Binder design against a DUF305 domain-containing protein

Target sequence: MPTQAQQTAAPAGGAVSAQHDKAMGELAGADKDFLENAAQSGHFEIEGSKLALEKSGNADVKTFAQKMIDEHGKVGAALAALAKQKGYDAPSGPSLMQQAKLKTLDMSDDGFDKRYAEMVGVTAHEDAVTLFRKASEEAKDPDVKAFAAKTLPALKEHLTASRALQSKVGGGK

Starting binder sequence: LVSEEEYKRYLERAIQRQLREFRREMGPDLSPEELRAFEAALRELFAEELEAYRALLRAARRRGGRRQ

Predicted complex (target, then binder):
């Protein structure tokens, strides 16, 4: 059932859809910021995890990294499609700061696994959970709000897994 | 368009902010080598940004300079 939901002339939901489409041409600034930051964070997770598959000899790191590539790939595709439906082309890569972090991580040798679990695992997912929780509660666009709410449980699961990984490779509790 | 000098100052302030945030995030285990690597990577990326801005300023001067 398309949300041709309502009150414009014609087609199912046409009037409402036309009004809705017009309103969506001016996506709220905070909702756009969420989509931008969420896209960049997902690209950071994928690129950092590709480095882990390349550089790590640790099976737990590689298993976690593959899961991050697969799951953030799916979330990223859904986010890009949502953003496009709202008239916004989401970023296709990490932010400049995130790119600098990736370069730093790529230069690591003996400490790679510890820094990966810390930067790409725990810190990035703590930030993502905060970002998605806020949007799930406060986003103005109902589709953006629903996307954030739907995705948040997986990000919390990723955070738990990243903390377990960090404990294994960092030796800290 | 702001001047090139003003844009450089903006970029330098942004770099310094990012360095502070990186130190805070990494905590006391951050090595001098890691910090230098992050700064070098960040400055390389921002240098590309500055070159793009210089090209923009050159294009703007060409349009303004030929009219009488």
């Amino acid at each position: 059932m398309p949300t041709q939901a309502q009150q414009t002339a014609a087609p199912a939901g046409g009037a409402v859809s036309a009004q809705h489409d017009k309103a969506m041409g001016e996506l709220a600034g905070a909702d756009k910021d969420f989509l931008e930051n969420a896209a960049q964070s997902g690209h950071f997770e994928i690129e950092g995890s590709k480095l882990a598959l390349e550089k790590s000899g640790n099976a737990d790191v590689k298993t976690f990294a593959q899961k991050m590539i697969d799951e953030h790939g799916k979330v990223g595709a859904a986010l890009a499609a949502l953003a496009k439906q709202k008239g916004y082309d989401a970023p296709s890569g990490p932010s400049l700061m995130q790119q600098a972090k990736l370069k730093t991580l790529d230069m690591s040798d003996d400490g790679f696994d510890k820094r990966y679990a810390e930067m790409v695992g725990v810190t990035a997912h703590e930030d993502a959970v905060t970002l998605f929780r806020k949007a799930s509660e406060e986003a103005k666009d109902p589709d953006v709000k629903a996307f954030a709410a739907k995705t948040l449980p997986a990000l919390k699961e990723h955070l738990t897994a990243s903390r377990a990984l960090q404990s294994k490779v960092g030796g800290g509790k | 368009l702001v001047s090139e000098e003003e844009y450089k100052r903006y970029l330098e302030r942004a770099i310094q902010r990012q360095l502070r945030e990186f130190r805070r995030e990494m905590g006391p285990d951050l090595s001098p080598e890691e910090l230098r690597a992050f700064e070098a990577a960040l400055r390389e990326l921002f240098a590309e940004e500055l070159e793009a801005y210089r090209a923009l300023l050159r294009a703007a001067r060409r349009r303004g300079g030929r009219r009488q």

All structures and binding outcomes here are computer predictions, not measurements.

1. The first candidate changes the starting binder, the running best, from F to Y at position 22, L to I at position 42 and E to R at position 44. On the binder's first helix, F22 rests against target K101; on its second, L42 touches target A100 and E44 forms a salt bridge with target K103. Is the candidate predicted to be a stronger binder or a weaker one? Result: A far weaker one. No reliable bound arrangement emerges. Placing a positive arginine beside a lysine is a plausible cause, though the three changes cannot be separated.

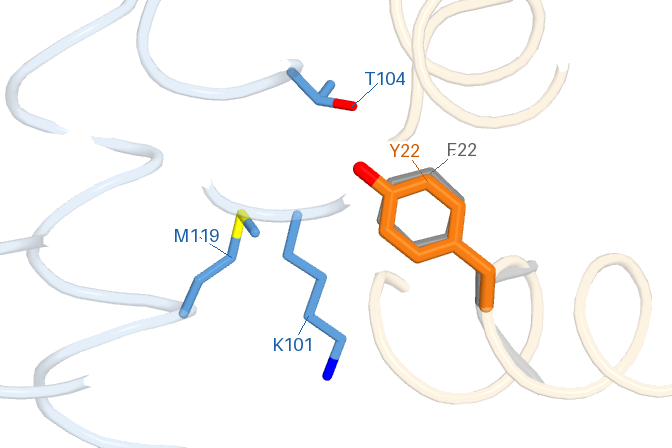
F to Y at binder position 22 near target K101, T104 and M119, with the old side chain gray, the new one orange and target residues blue. Throughout, dashed lines are the polar contacts of just the one model drawn; some don't hold up in repeat predictions, and the text doesn't count them.

2. This candidate changes Q to V at position 18, S to Q at position 31 and F to Q at position 38. Binder Q18 lies against target M97, S31 in the connecting loop grazes target R115, and F38 on the second helix covers target A100 and K101. Is it expected to bind more tightly or more loosely than the running best? Result: Far more loosely. Its position on the target becomes uncertain. Trading an aromatic ring for a polar amide may remove important nonpolar packing.

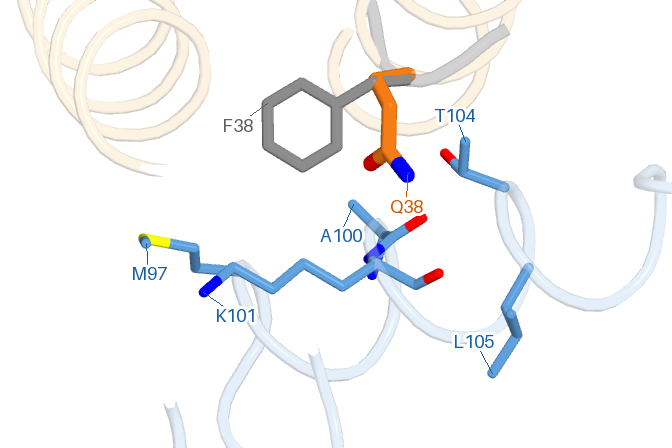
F to Q at binder position 38, with target M97, A100, K101 and T104.

3. Next come E to Q at position 21 and A to R at position 40. Binder E21, on the first helix, only brushes target M97, and A40, on the second, has no lasting contact. Is this a predicted improvement over the running best? Result: Yes, an improvement, and both changes carry forward. The binder shifts, with its Q21 settling against target M97 and its R40 just reaching target M107. A neutral amide may sit beside methionine more easily than a charged carboxylate does here, but either change could be responsible.

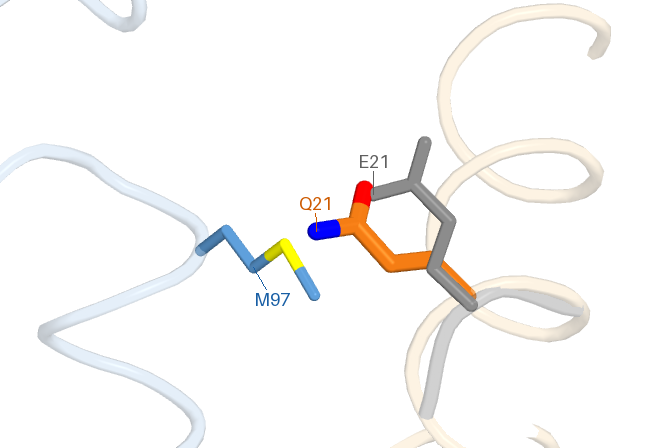
E to Q at binder position 21, beside target M97.

4. The changes are Q to L at position 18 and E to G at position 34. Binder Q18 touches target M97, while E34, early in the second helix, forms a salt bridge with target R115. Is predicted binding worse than for the running best? Result: Yes, far worse. Binder L18 still meets target M97, but G34 hardly reaches target R115. The binder shifts, its M26 loses target R115, and its loop residue D29 loses both a salt bridge to target K114 and a backbone hydrogen bond to R115. Glycine removes the charge and tends to loosen helices, which may unsettle this whole region.

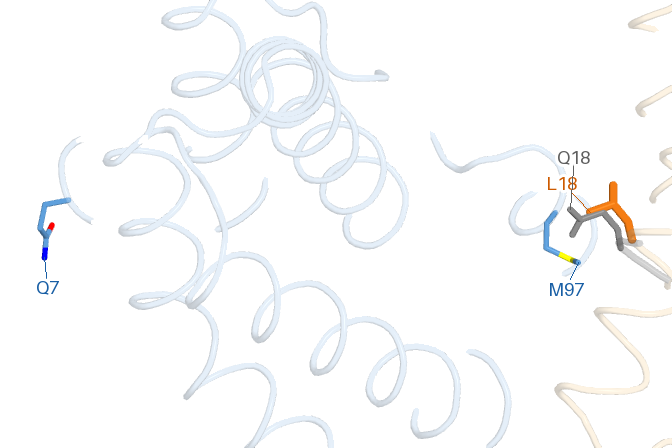
Q to L at binder position 18, with target Q7 and M97.

5. This candidate changes Q to E at position 18 and Q to I at position 21. Both binder glutamines lie against target M97. Which better describes it in the prediction, stronger than the running best or weaker? Result: Weaker. The binder moves, and its E18 keeps the methionine contact while I21 has no steady partner. The shorter, branched isoleucine may lack glutamine's reach, although the new charge at position 18 could also matter.

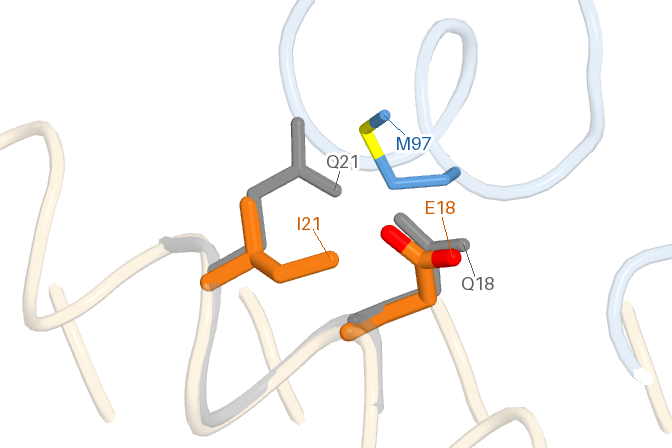
Q to E at binder position 18 and Q to I at position 21, around target M97.

6. Here the changes are L to F at position 30 and E to Q at position 34. Binder L30, in the loop, skims target R115, the salt-bridge partner of binder E34. Does the modelled candidate bind more tightly or more loosely than the running best? Result: Far more loosely. It finds no dependable placement. Glutamine keeps glutamate's size but, like the earlier glycine, lacks its charge, suggesting that the salt bridge matters. The bulkier loop residue may contribute too.

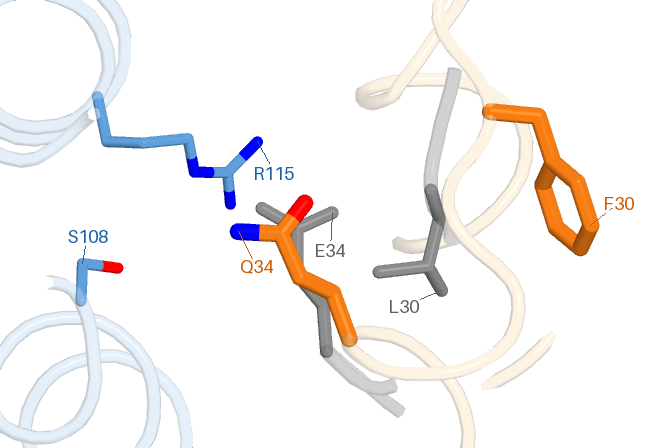
E to Q at binder position 34 and L to F at position 30, with target S108 and R115.

7. Three changes fall on the first helix: Y to T at position 10, Q to I at position 18 and M to Y at position 26. Binder Y10 grazes target A10, Q18 meets target M97, and M26 nestles against target R115 and M119. Is an improvement over the running best predicted? Result: No, a large step backward. The complex is too uncertain to assign contacts. A rigid tyrosine ring may fit poorly where flexible methionine sits, though that change is not tested alone.

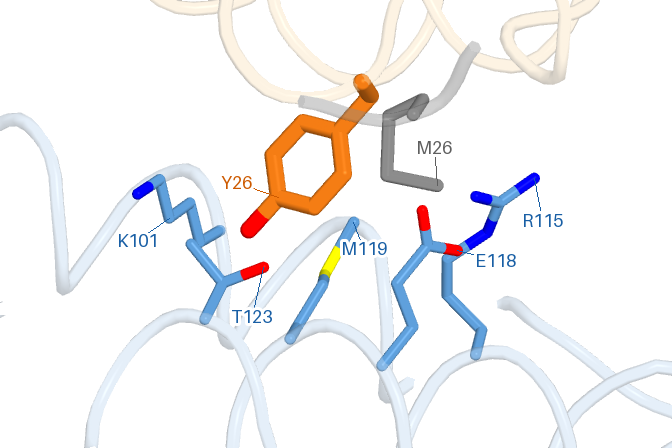
M to Y at binder position 26, among target R115, E118, M119 and T123.

8. This candidate changes F to W at position 22 and F to Y at position 38. Binder F22 leans on target K101; in the running best, F38 contacts target M97, A100 and K101 and has a backbone hydrogen bond with T104. Is it expected to bind worse? Result: Yes, far worse. No convincing complex forms in the prediction. Both replacements are aromatic, but each adds bulk and a polar group, which the packing around the target lysine's hydrocarbon stem may not accommodate.

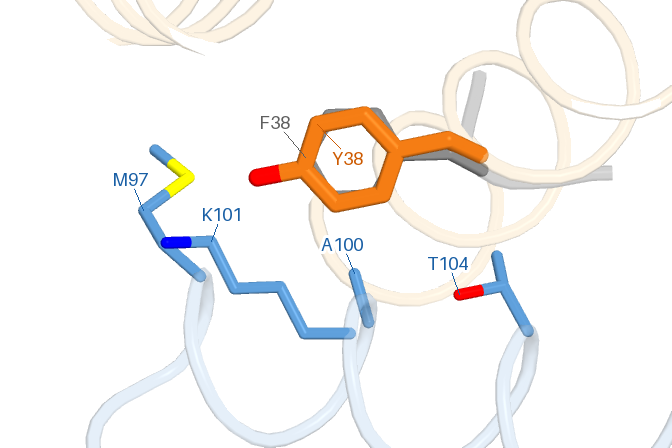
F to Y at binder position 38, with target M97, A100, K101 and T104.

9. The changes are Y to N at position 10 and E to Q at position 49. Binder Y10 lightly touches target A10, and E49, on the second helix, brushes target Q4 and L96. Is the predicted binder stronger or weaker than the running best? Result: Neither; it is about equivalent, and the changes are not kept. The binder shifts, its N10 holds no contact, and its Q49 still skims target L96. Such marginal contacts probably leave little to lose.

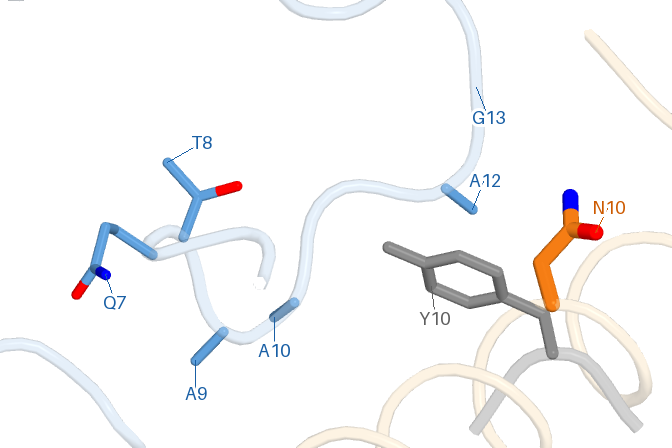
Y to N at binder position 10, near target T8, A9 and A10.

10. Next are Y to L at position 10 and L to F at position 42. Binder Y10 just reaches target A10, and L42 sits against target A100. Is computed binding tighter or looser than for the running best? Result: Looser. Binder L10 has no stable contact, while F42 spreads across target L96, M97 and A100. The wider contact does not explain the loss. Since position 10 tolerates a change in candidate 9, an awkward fit of the larger ring is the likelier cause.

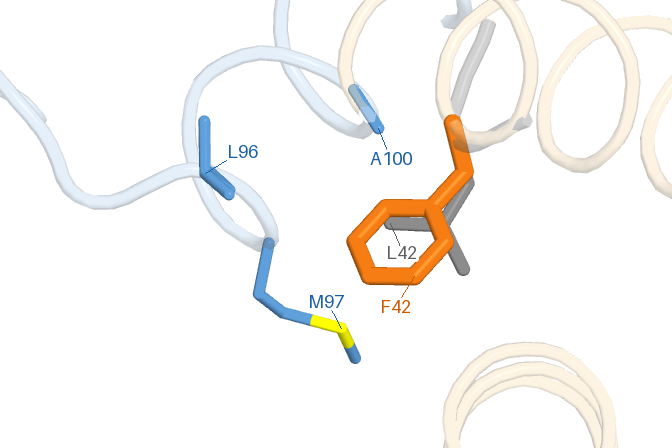
L to F at binder position 42, with target L96, M97 and A100.

11. This candidate changes Q to N at position 18, F to Y at position 22 and E to D at position 49. Binder Q18 contacts target M97, F22 contacts target K101, and E49 grazes target Q4 and L96. Does it improve on the running best in the prediction? Result: No, it is a large step backward. Binder N18 and Y22 keep their partners and D49 rests on target L96, but binder F38 loses its backbone hydrogen bond with target T104. These differences hardly explain so large a drop. Tyrosine at position 22 also appears in candidate 1, so its added hydroxyl is a suspect.

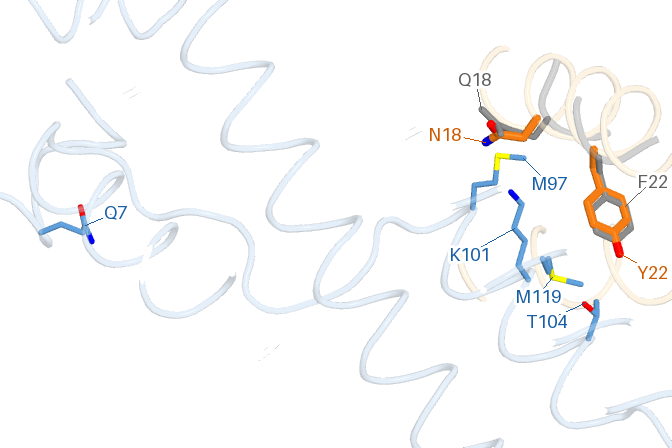
F to Y at binder position 22 and Q to N at position 18, with target M97, K101, T104 and M119.

12. Here the changes are E to S at position 25 and A to Q at position 41. Binder E25, on the first helix, forms a salt bridge with target K101, touches T123 and lies near the like-charged D127. Binder A41, on the second, sits against target A100 and K103. Is predicted binding worse than for the running best? Result: Yes, far worse. The binder cannot be placed reliably. Any relief of charge repulsion is probably outweighed by losing the salt bridge, crowding the alanine's site, or both.

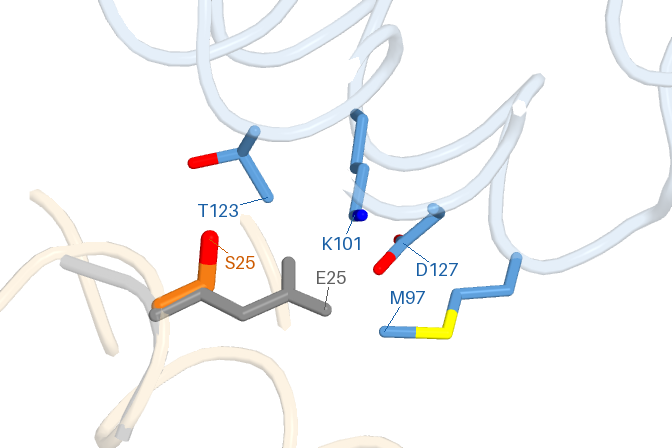
E to S at binder position 25, with target K101, T123 and D127.

13. This candidate changes E to M at position 25 and F to Y at position 38. Binder E25 pairs with target K101 near T123 and D127, and binder F38 engages target M97, A100, K101 and T104. Is it expected to be stronger or weaker than the running best? Result: Far weaker. Again no trustworthy arrangement appears. Methionine cannot replace the salt bridge, and tyrosine's hydroxyl may disturb close packing. Either explanation agrees with the earlier candidates at these positions.

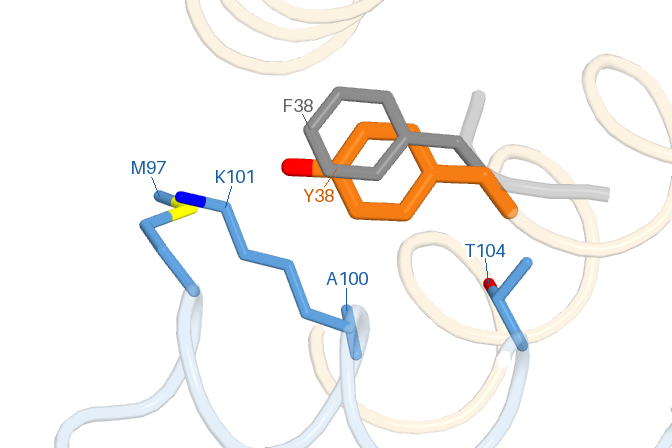
F to Y at binder position 38, beside target M97, A100, K101 and T104.

14. The changes are Q to D at position 18, L to V at position 45 and E to D at position 49. Binder Q18 meets target M97, L45 on the second helix lies across target L96, Q99, A100 and K103, and E49 skims target Q4 and L96. Is binding predicted to be tighter or looser than for the running best? Result: Tighter, and all three changes carry forward. Binder D18 keeps target M97, V45 keeps all its partners but target A100, and D49 settles on target L96. As the binder shifts, its A37 leaves target M107 and its F38 loses the hydrogen bond with target T104, so that bond seems dispensable. Three shorter side chains may let the helices seat better, but none can be credited alone.

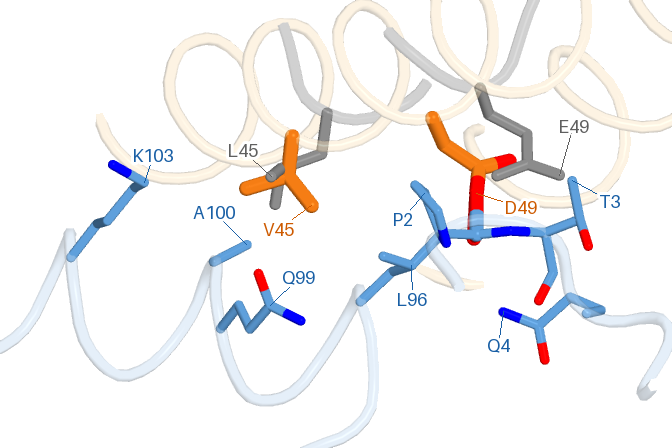
L to V at binder position 45 and E to D at position 49, with target L96, Q99, A100 and K103.

15. Next come L to Q at position 11, on the first helix, and A to R at position 52, on the second. Neither original binder residue holds a contact with the target. Is this a predicted improvement over the running best? Result: Yes, an improvement, and both changes are kept. The binder shifts, its Q11 stays clear of the target, and its R52 only brushes target L96. Binder A37 again meets target M107. The changed residues' own contacts explain little, so the benefit may be indirect.

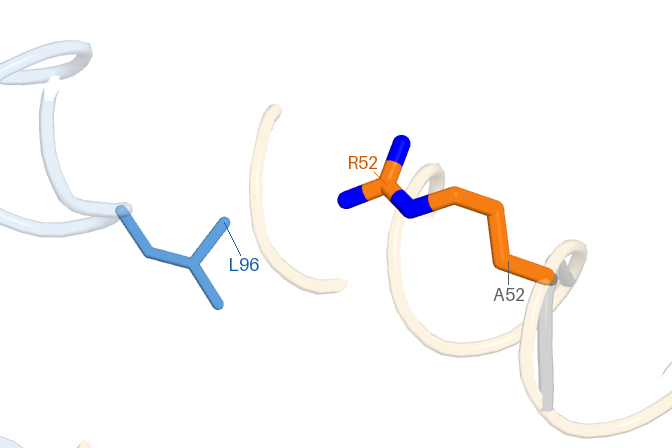
A to R at binder position 52, near target L96.

16. This candidate changes Y to T at position 7 and R to L at position 17, both on the first helix. Binder Y7 has no steady partner, while R17 lies against target loop residues A5 and T8. Is it expected to bind worse than the running best? Result: Yes, worse. The binder moves, and neither new residue holds a contact. Leucine probably lacks the reach that lets arginine meet the loop, though an effect from position 7 remains possible.

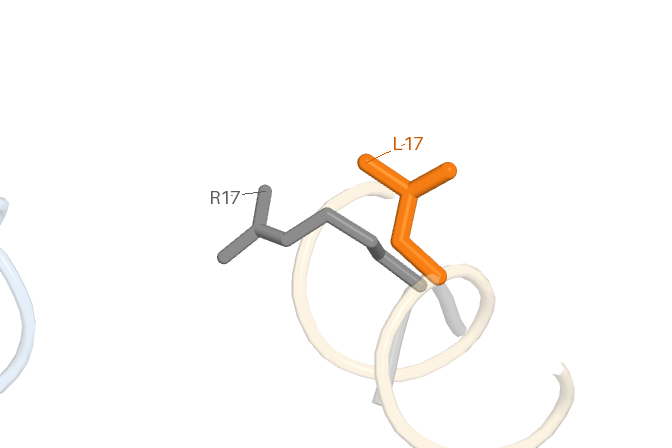
R to L at binder position 17, with no target residue close enough to be drawn.

The best predicted design is candidate 15, which is computed to bind far better than the starting binder. It carries Q21 and R40 from candidate 3, D18, V45 and D49 from candidate 14, and its own Q11 and R52.

Final binder sequence: LVSEEEYKRYQERAIQRDLRQFRREMGPDLSPEELRAFERALREVFAEDLERYRALLRAARRRGGRRQ

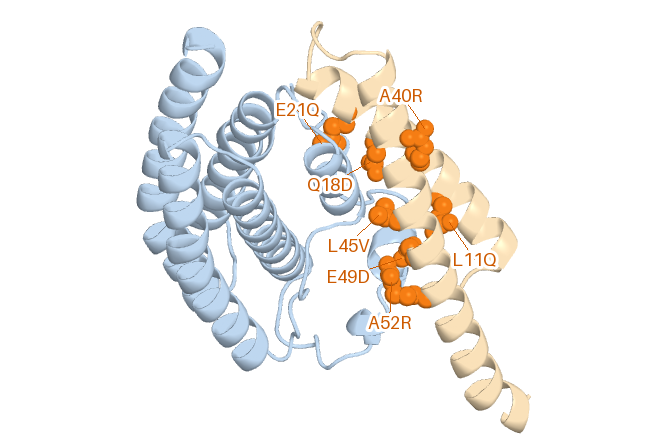
The final complex, with the target pale blue, the binder pale orange and the side chains that differ from the start as orange spheres.

Against this target, the predictions favor a closely fitted nonpolar core on the target helix running from L96 to M107. On the binder, that means phenylalanine at positions 22 and 38, small alanines at 37 and 41, leucine at 42, and V45 and F46 against target L96. Flexible binder M26 extends the packing to target R115 and M119. Around this core, the predictions favor acidic binder residues facing the target's positive charges: E25 with target K101, D29 with target K114, E34 with target R115 and E44 with target K103.

At the edges, they favor binder D18 and Q21 beside target M97, a short D49 beside target L96, and a long R17 reaching the target's loop. They disfavor candidates that enlarge the core residues, add polar groups to the central rings, or remove or reverse the paired charges. Because every candidate combines changes, these preferences are inferences, best supported at binder positions 22, 25, 34 and 38, where different replacements repeatedly accompany large predicted losses.